Nanobody variants against Anti-silencing function protein 1

The target is Anti-silencing function protein 1: MAKVNLCHVEIKENPSLFLDPLEFEISFECSEELSEDLEFKIIYVGSAECCDYDQVLDSVLVGPVPIGRHMFLFKANPPDPCKVLDQDLIGVTVILLTGSYRDREFVRVGYYVNNDYVDPEMKENPPAKPVIEKLQRNILVSEPRVTKFHIKWDD

The starting nanobody, numbered sequentially along its chain: EVQLVESGGGLVQAGGSLRLSCAASGFTFSIYDMGWYRQAPGKQRVVVASIGYKNYLLYPDSVKGRFTISRDNAKNTVYLQMNSLKPEDTAVYYCAKRKTGPRRLAHWGQGTQVTVSS

All structures and binding outcomes here are computed predictions, not measurements.

1. We begin with Y59A in the nanobody's CDR2 and R98G in its CDR3. Computed binding goes down. An aromatic ring and a long, positive side chain are both removed, but neither sequence has a reliable position on the target, so contacts cannot tell us why. The start remains our parent sequence.

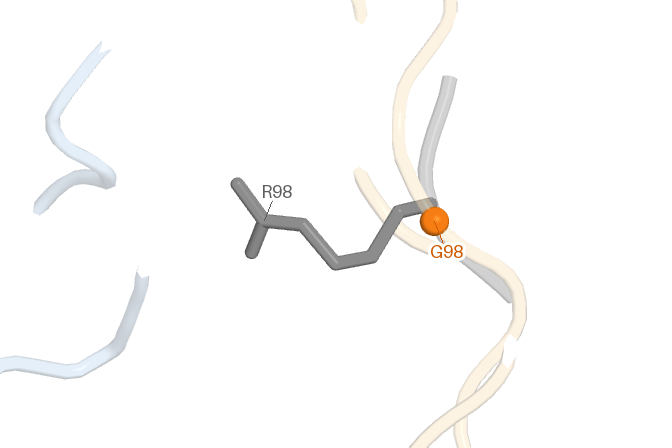
R98G, with the old binder laid onto the new pose, the old side chain gray and the new one orange; target residues, blue in close-ups, are too distant to draw. Here and below, any dashes link polar atoms that lie close in one sampled model; only those that persist from model to model count as bonds in the text.

2. Next come R103S and R104L, both in CDR3. This pair is expected to hurt. Two positive charges give way to a small polar group and a hydrophobic one, again with no dependable complex to interpret. We keep neither.

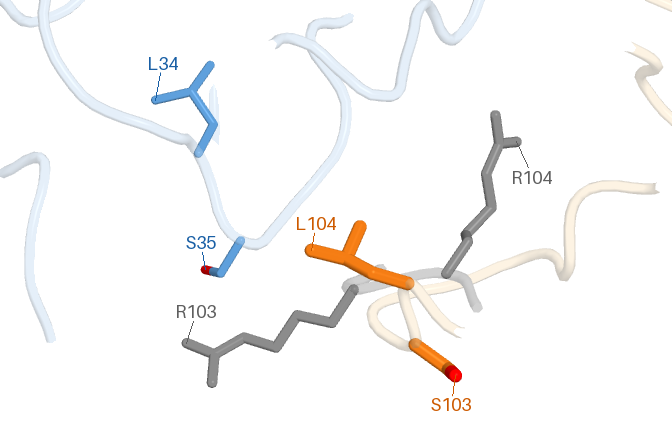
R103S and R104L near target L34 and S35, with the old binder laid onto the new pose.

3. Now take P102K and R103L, also in CDR3. Computed binding goes up sharply, and the nanobody gains a well-defined position on the target. Yet neither new residue touches the target consistently. Perhaps removing a rigid proline or shifting the charge lets the loop adopt a more suitable shape, though we cannot separate the two replacements. This design becomes the parent sequence.

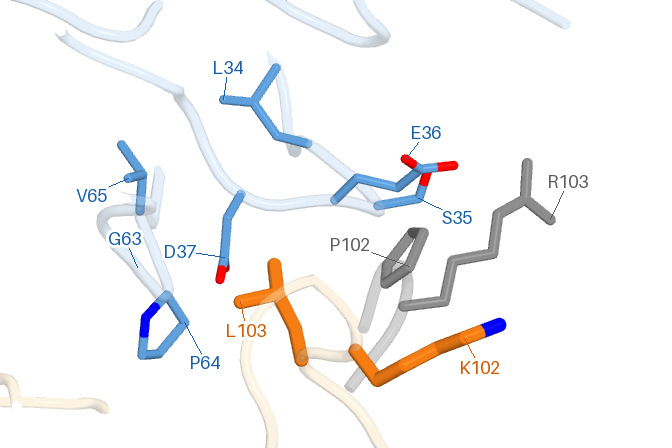
P102K and R103L near target S35, D37 and P64, with the old binder laid onto the new pose.

4. With L57K in CDR2 and R98K in CDR3, computed binding goes down steeply. In the parent sequence, binder L57 rests against target L73, their backbones hydrogen bonded. Binder R98 forms a salt bridge with target D37, hydrogen bonds to the backbone of target G63, and lies against G63 and P64. The variant cannot be placed reliably. Lysine may suit a hydrophobic neighbor poorly, or fail to reproduce arginine's several hydrogen bonds. Both replacements are dropped.

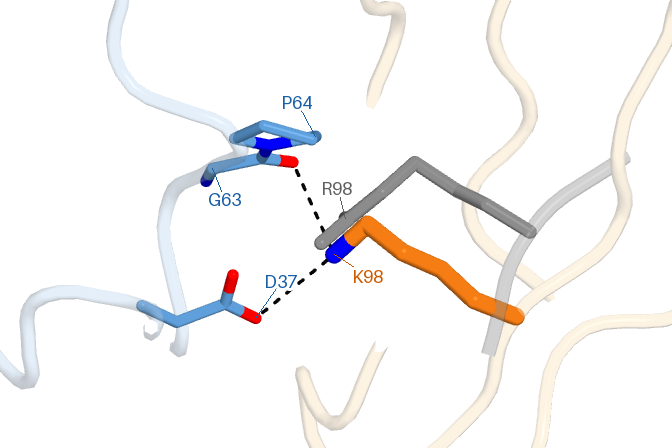
R98K with target D37, G63 and P64.

5. This design combines K54N in CDR2 with T100I in CDR3, and it is expected to hurt a great deal. Binder K54 had a salt bridge to target D58, a hydrogen bond to the backbone of target S59, and contact with target V60. Binder T100 touched target L61. Now the whole arrangement is uncertain. Asparagine cannot supply the salt bridge, but the bulkier isoleucine may contribute too. The parent sequence stands.

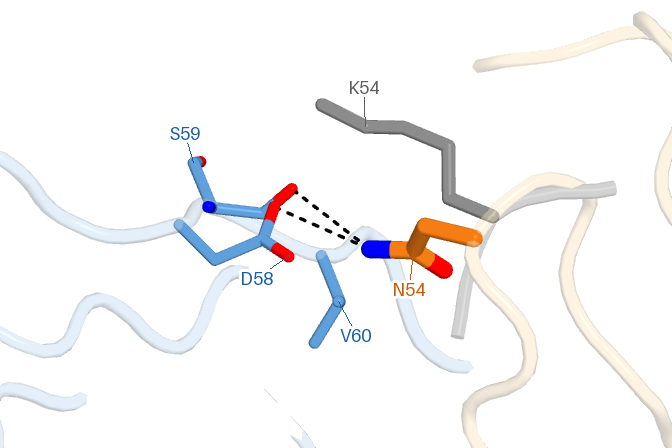
K54N with target D58, S59 and V60.

6. Here is a single CDR2 replacement, L58V. Computed binding goes far down. Binder L58 nestles among target F28, V62, G63 and F72, a largely hydrophobic patch, and with valine no convincing complex forms. Being one carbon shorter, valine probably cannot reach far enough to fill the space. We retain leucine.

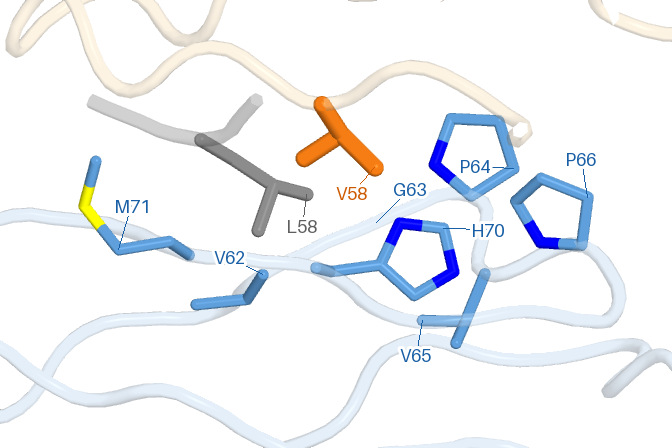
L58V with target V62, G63, P64 and H70.

7. What about L58I together with R98V? Computed binding again goes down heavily, and the placement becomes unreliable. Isoleucine matches leucine in size but branches nearer the backbone, which may fit poorly against target F28 and F72. Valine cannot replace arginine's salt bridge to target D37. Either could explain the result, and neither is kept.

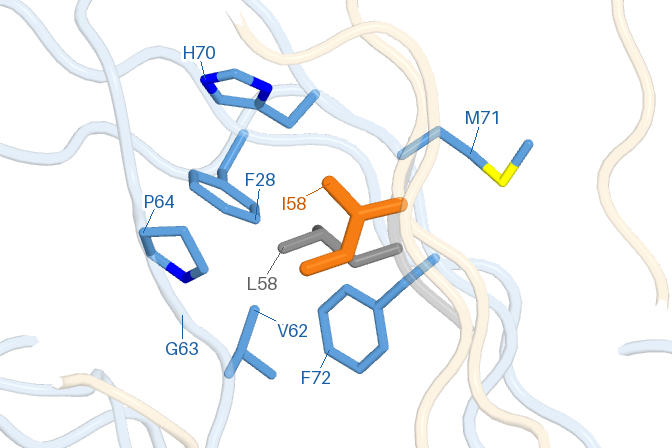
L58I with target F28, V62, G63 and F72.

8. We turn to Y56F in CDR2 and L103P in CDR3. Together they are expected to hurt. The ring at binder position 56 still meets target V60 and V62, but trades target F72 for L61. Binder position 103 has no lasting contact before or after. Elsewhere, binder Y37 leaves target P64, binder N55 loses its backbone hydrogen bond with target K75, and binder D33 approaches the similarly negative target D37. The missing hydroxyl or the stiffer loop may be shifting the interface, and we leave both replacements behind.

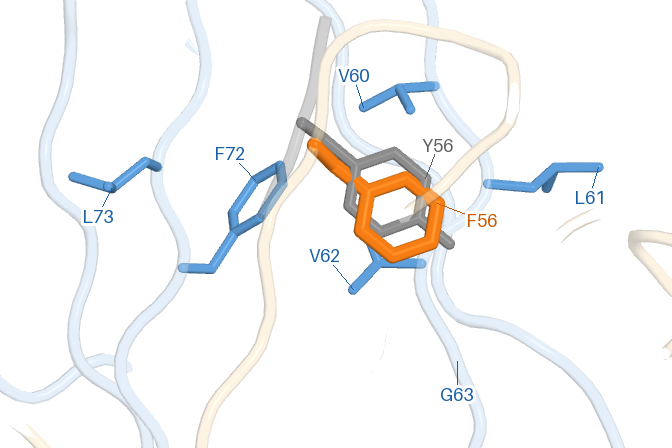
Y56F with target V60, L61, V62 and F72.

9. With L58Y alone, computed binding goes down by a wide margin. Leucine's contacts with target F28, V62, G63 and F72 give way to an uncertain placement. Tyrosine is larger and more polar, and since the smaller valine also fares badly, this patch seems to select for a particular shape. Leucine stays.

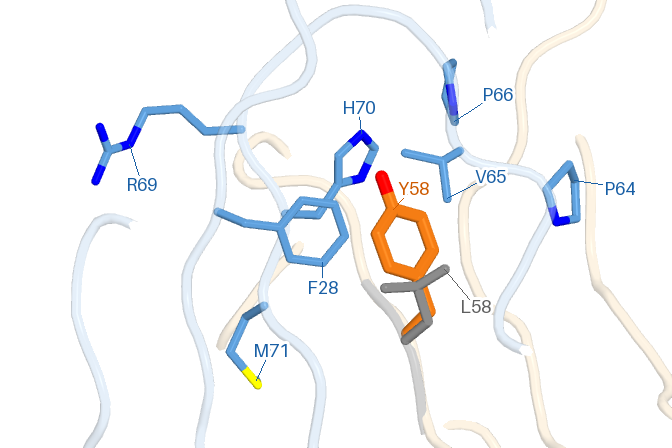
L58Y near target F28, P64 and H70, with the variant laid onto the earlier design's pose.

10. The next replacement is L105P in CDR3, and it is expected to help. Neither side chain makes a persistent target contact. Elsewhere, binder Y56 gains a hydrogen bond to the backbone of target G63, while binder Y37 loses contact with target P64. The effect looks indirect, perhaps because proline restricts the loop in a way that seats CDR2 better. We carry it into the parent sequence.

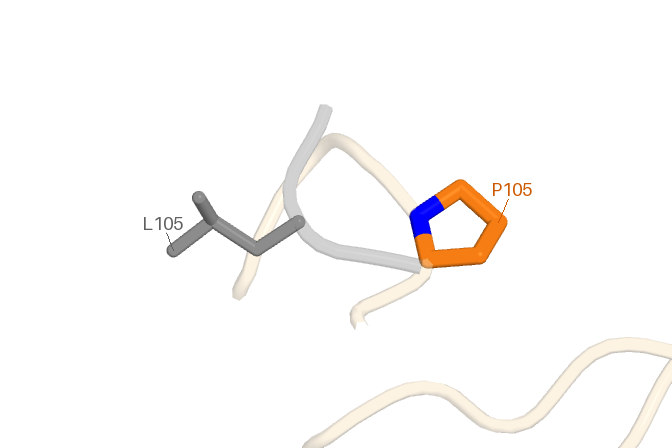
L105P, with the old binder laid onto the new pose and no target residue near enough to draw.

11. Now T100D and A106D put two acidic residues into CDR3. Computed binding goes up. Binder D100 lies against target L61 as threonine did, and binder position 106 still lacks a stable contact. Binder Y56 adds a hydrogen bond to the backbone of target L61. Neither aspartate forms a salt bridge with the target, so a subtle repositioning is plausible, though we cannot credit either alone. Both join the parent sequence.

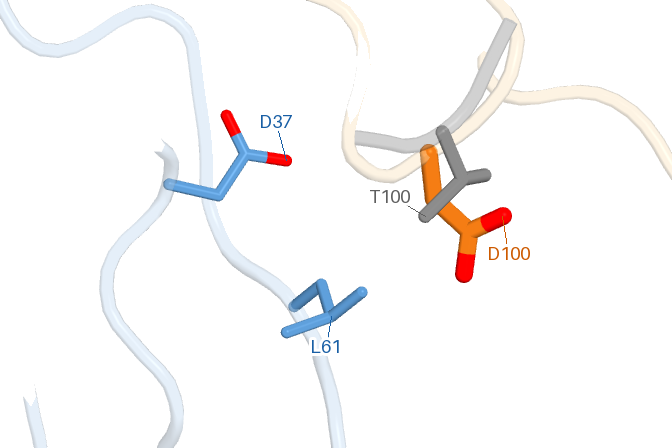
T100D with target D37 and L61.

12. Consider S50R and Y59L, both in CDR2. They are expected to hurt severely. Binder S50 only grazes target G63 and P64, while binder Y59 lies against target M71 and pairs with its backbone. The variant has no trustworthy placement. Arginine may crowd a tight space, or leucine may cover the methionine less well than a ring does. We adopt neither.

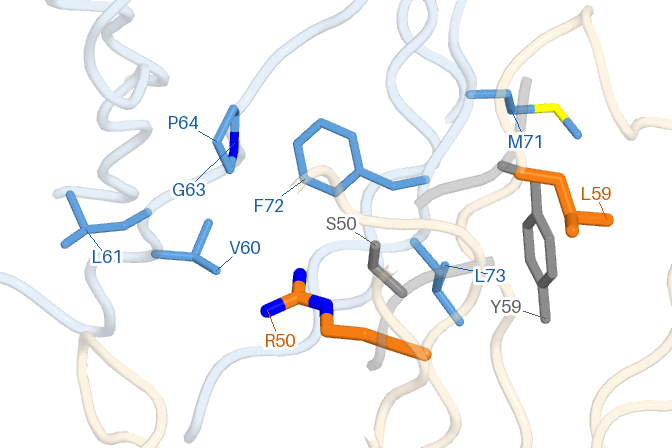
S50R and Y59L with target G63, P64 and M71.

13. R98T changes CDR3 at just one position, and computed binding goes down sharply. The complex is no longer well defined. Short, neutral threonine cannot form the salt bridge to target D37 and probably cannot reach target G63 and P64. This design isolates the importance of binder R98, which we keep.

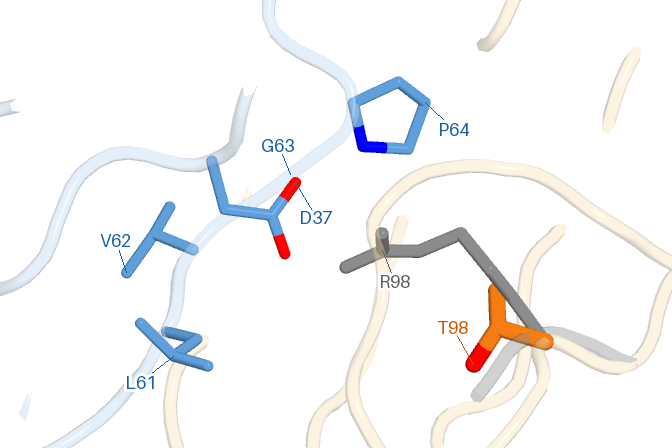
R98T near target D37, G63 and P64, with the variant laid onto the earlier design's pose.

14. Staying in CDR3, L103W is expected to hurt greatly. In the current parent sequence, binder L103 leans on target S35; with tryptophan, the nanobody finds no clear position. That modest contact hardly explains so large an effect, although the bulky ring may crowd the interface or distort the loop. The parent sequence is unchanged.

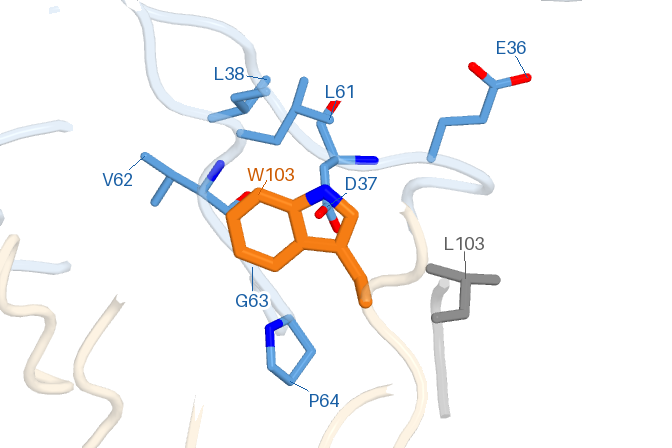
L103W near target E36, D37 and L38, with the variant laid onto the earlier design's pose.

15. When Y56V in CDR2 accompanies G101P in CDR3, computed binding goes far down. Binder Y56 had covered target V60, V62 and F72 while hydrogen bonding to the target backbone at L61 and G63. The backbone of binder G101 had bonded to target D37. No reliable complex remains. Valine lacks the ring and hydroxyl, and proline lacks glycine's flexibility and amide hydrogen, so either may be responsible. Both are set aside.

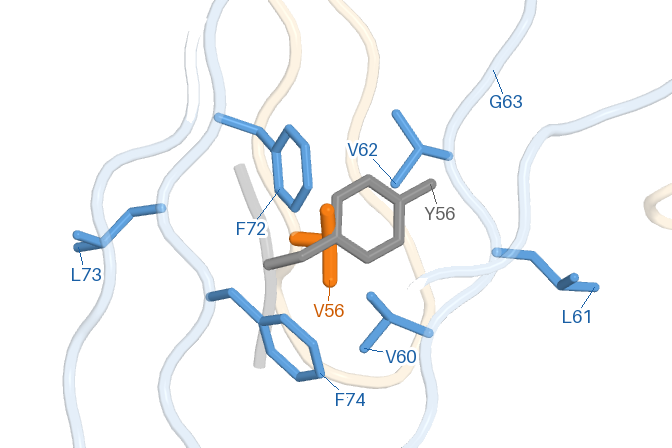
Y56V with target V60, L61, V62, G63 and F72.

16. This design pairs Y56L with L103V. Computed binding goes down steeply, and the placement is again uncertain. Leucine is hydrophobic enough for target V60, V62 and F72, but cannot make tyrosine's side-chain hydrogen bonds. Valine may also reach target S35 less well. Every replacement of binder Y56 removes the hydroxyl, but each comes with a second change, so its role remains an inference. We keep the parent sequence.

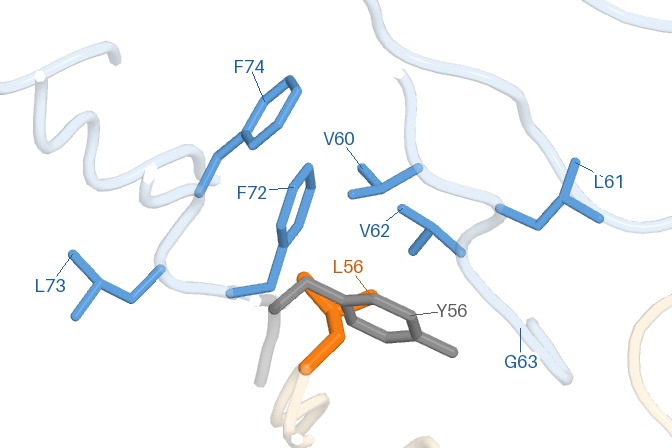
Y56L with target V60, L61, V62, G63 and F72.

The best overall is design 11, which carries T100D, P102K, R103L, L105P and A106D and is predicted to bind far better than the start: EVQLVESGGGLVQAGGSLRLSCAASGFTFSIYDMGWYRQAPGKQRVVVASIGYKNYLLYPDSVKGRFTISRDNAKNTVYLQMNSLKPEDTAVYYCAKRKDGKLRPDHWGQGTQVTVSS

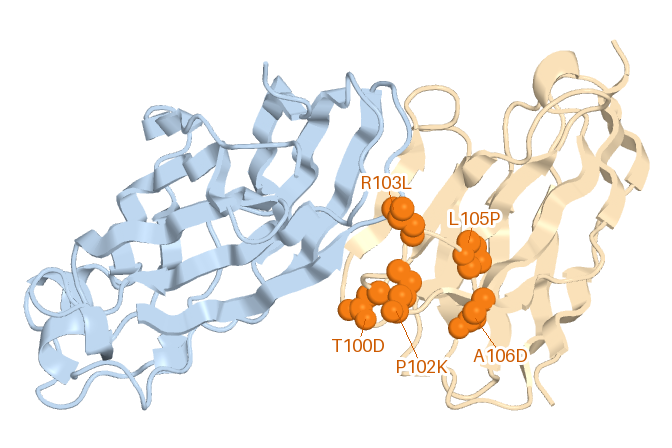
The whole final complex, with the target pale blue, the binder pale orange and side chains that differ from the start as orange spheres.

So what does this target want? The predictions favor a binder that runs alongside an exposed strand, with binder N55, L57, Y59 and D61 making backbone hydrogen bonds to target K75, L73, M71 and R69, respectively. Framework residues assist: binder D61 also forms a salt bridge with target R69, and binder V47 meets target P64 and P66.

Among side chains, the clearest predicted preferences are leucine at binder position 58, fitted against target F28, V62 and F72, and arginine at binder position 98, reaching target D37. Paired replacements suggest, less firmly, keeping the binder's K54 for its reach and charge, Y56 for its ring and hydroxyl, L57 and Y59 for hydrophobic contact, and a small S50 and flexible G101.

In the rest of CDR3, the predictions favor K102 with L103, proline at 105, and the aspartate pair at 100 and 106, probably through loop shape more than direct contact. They argue against resizing the binder's L58, giving up its R98, or putting a bulky tryptophan at its position 103.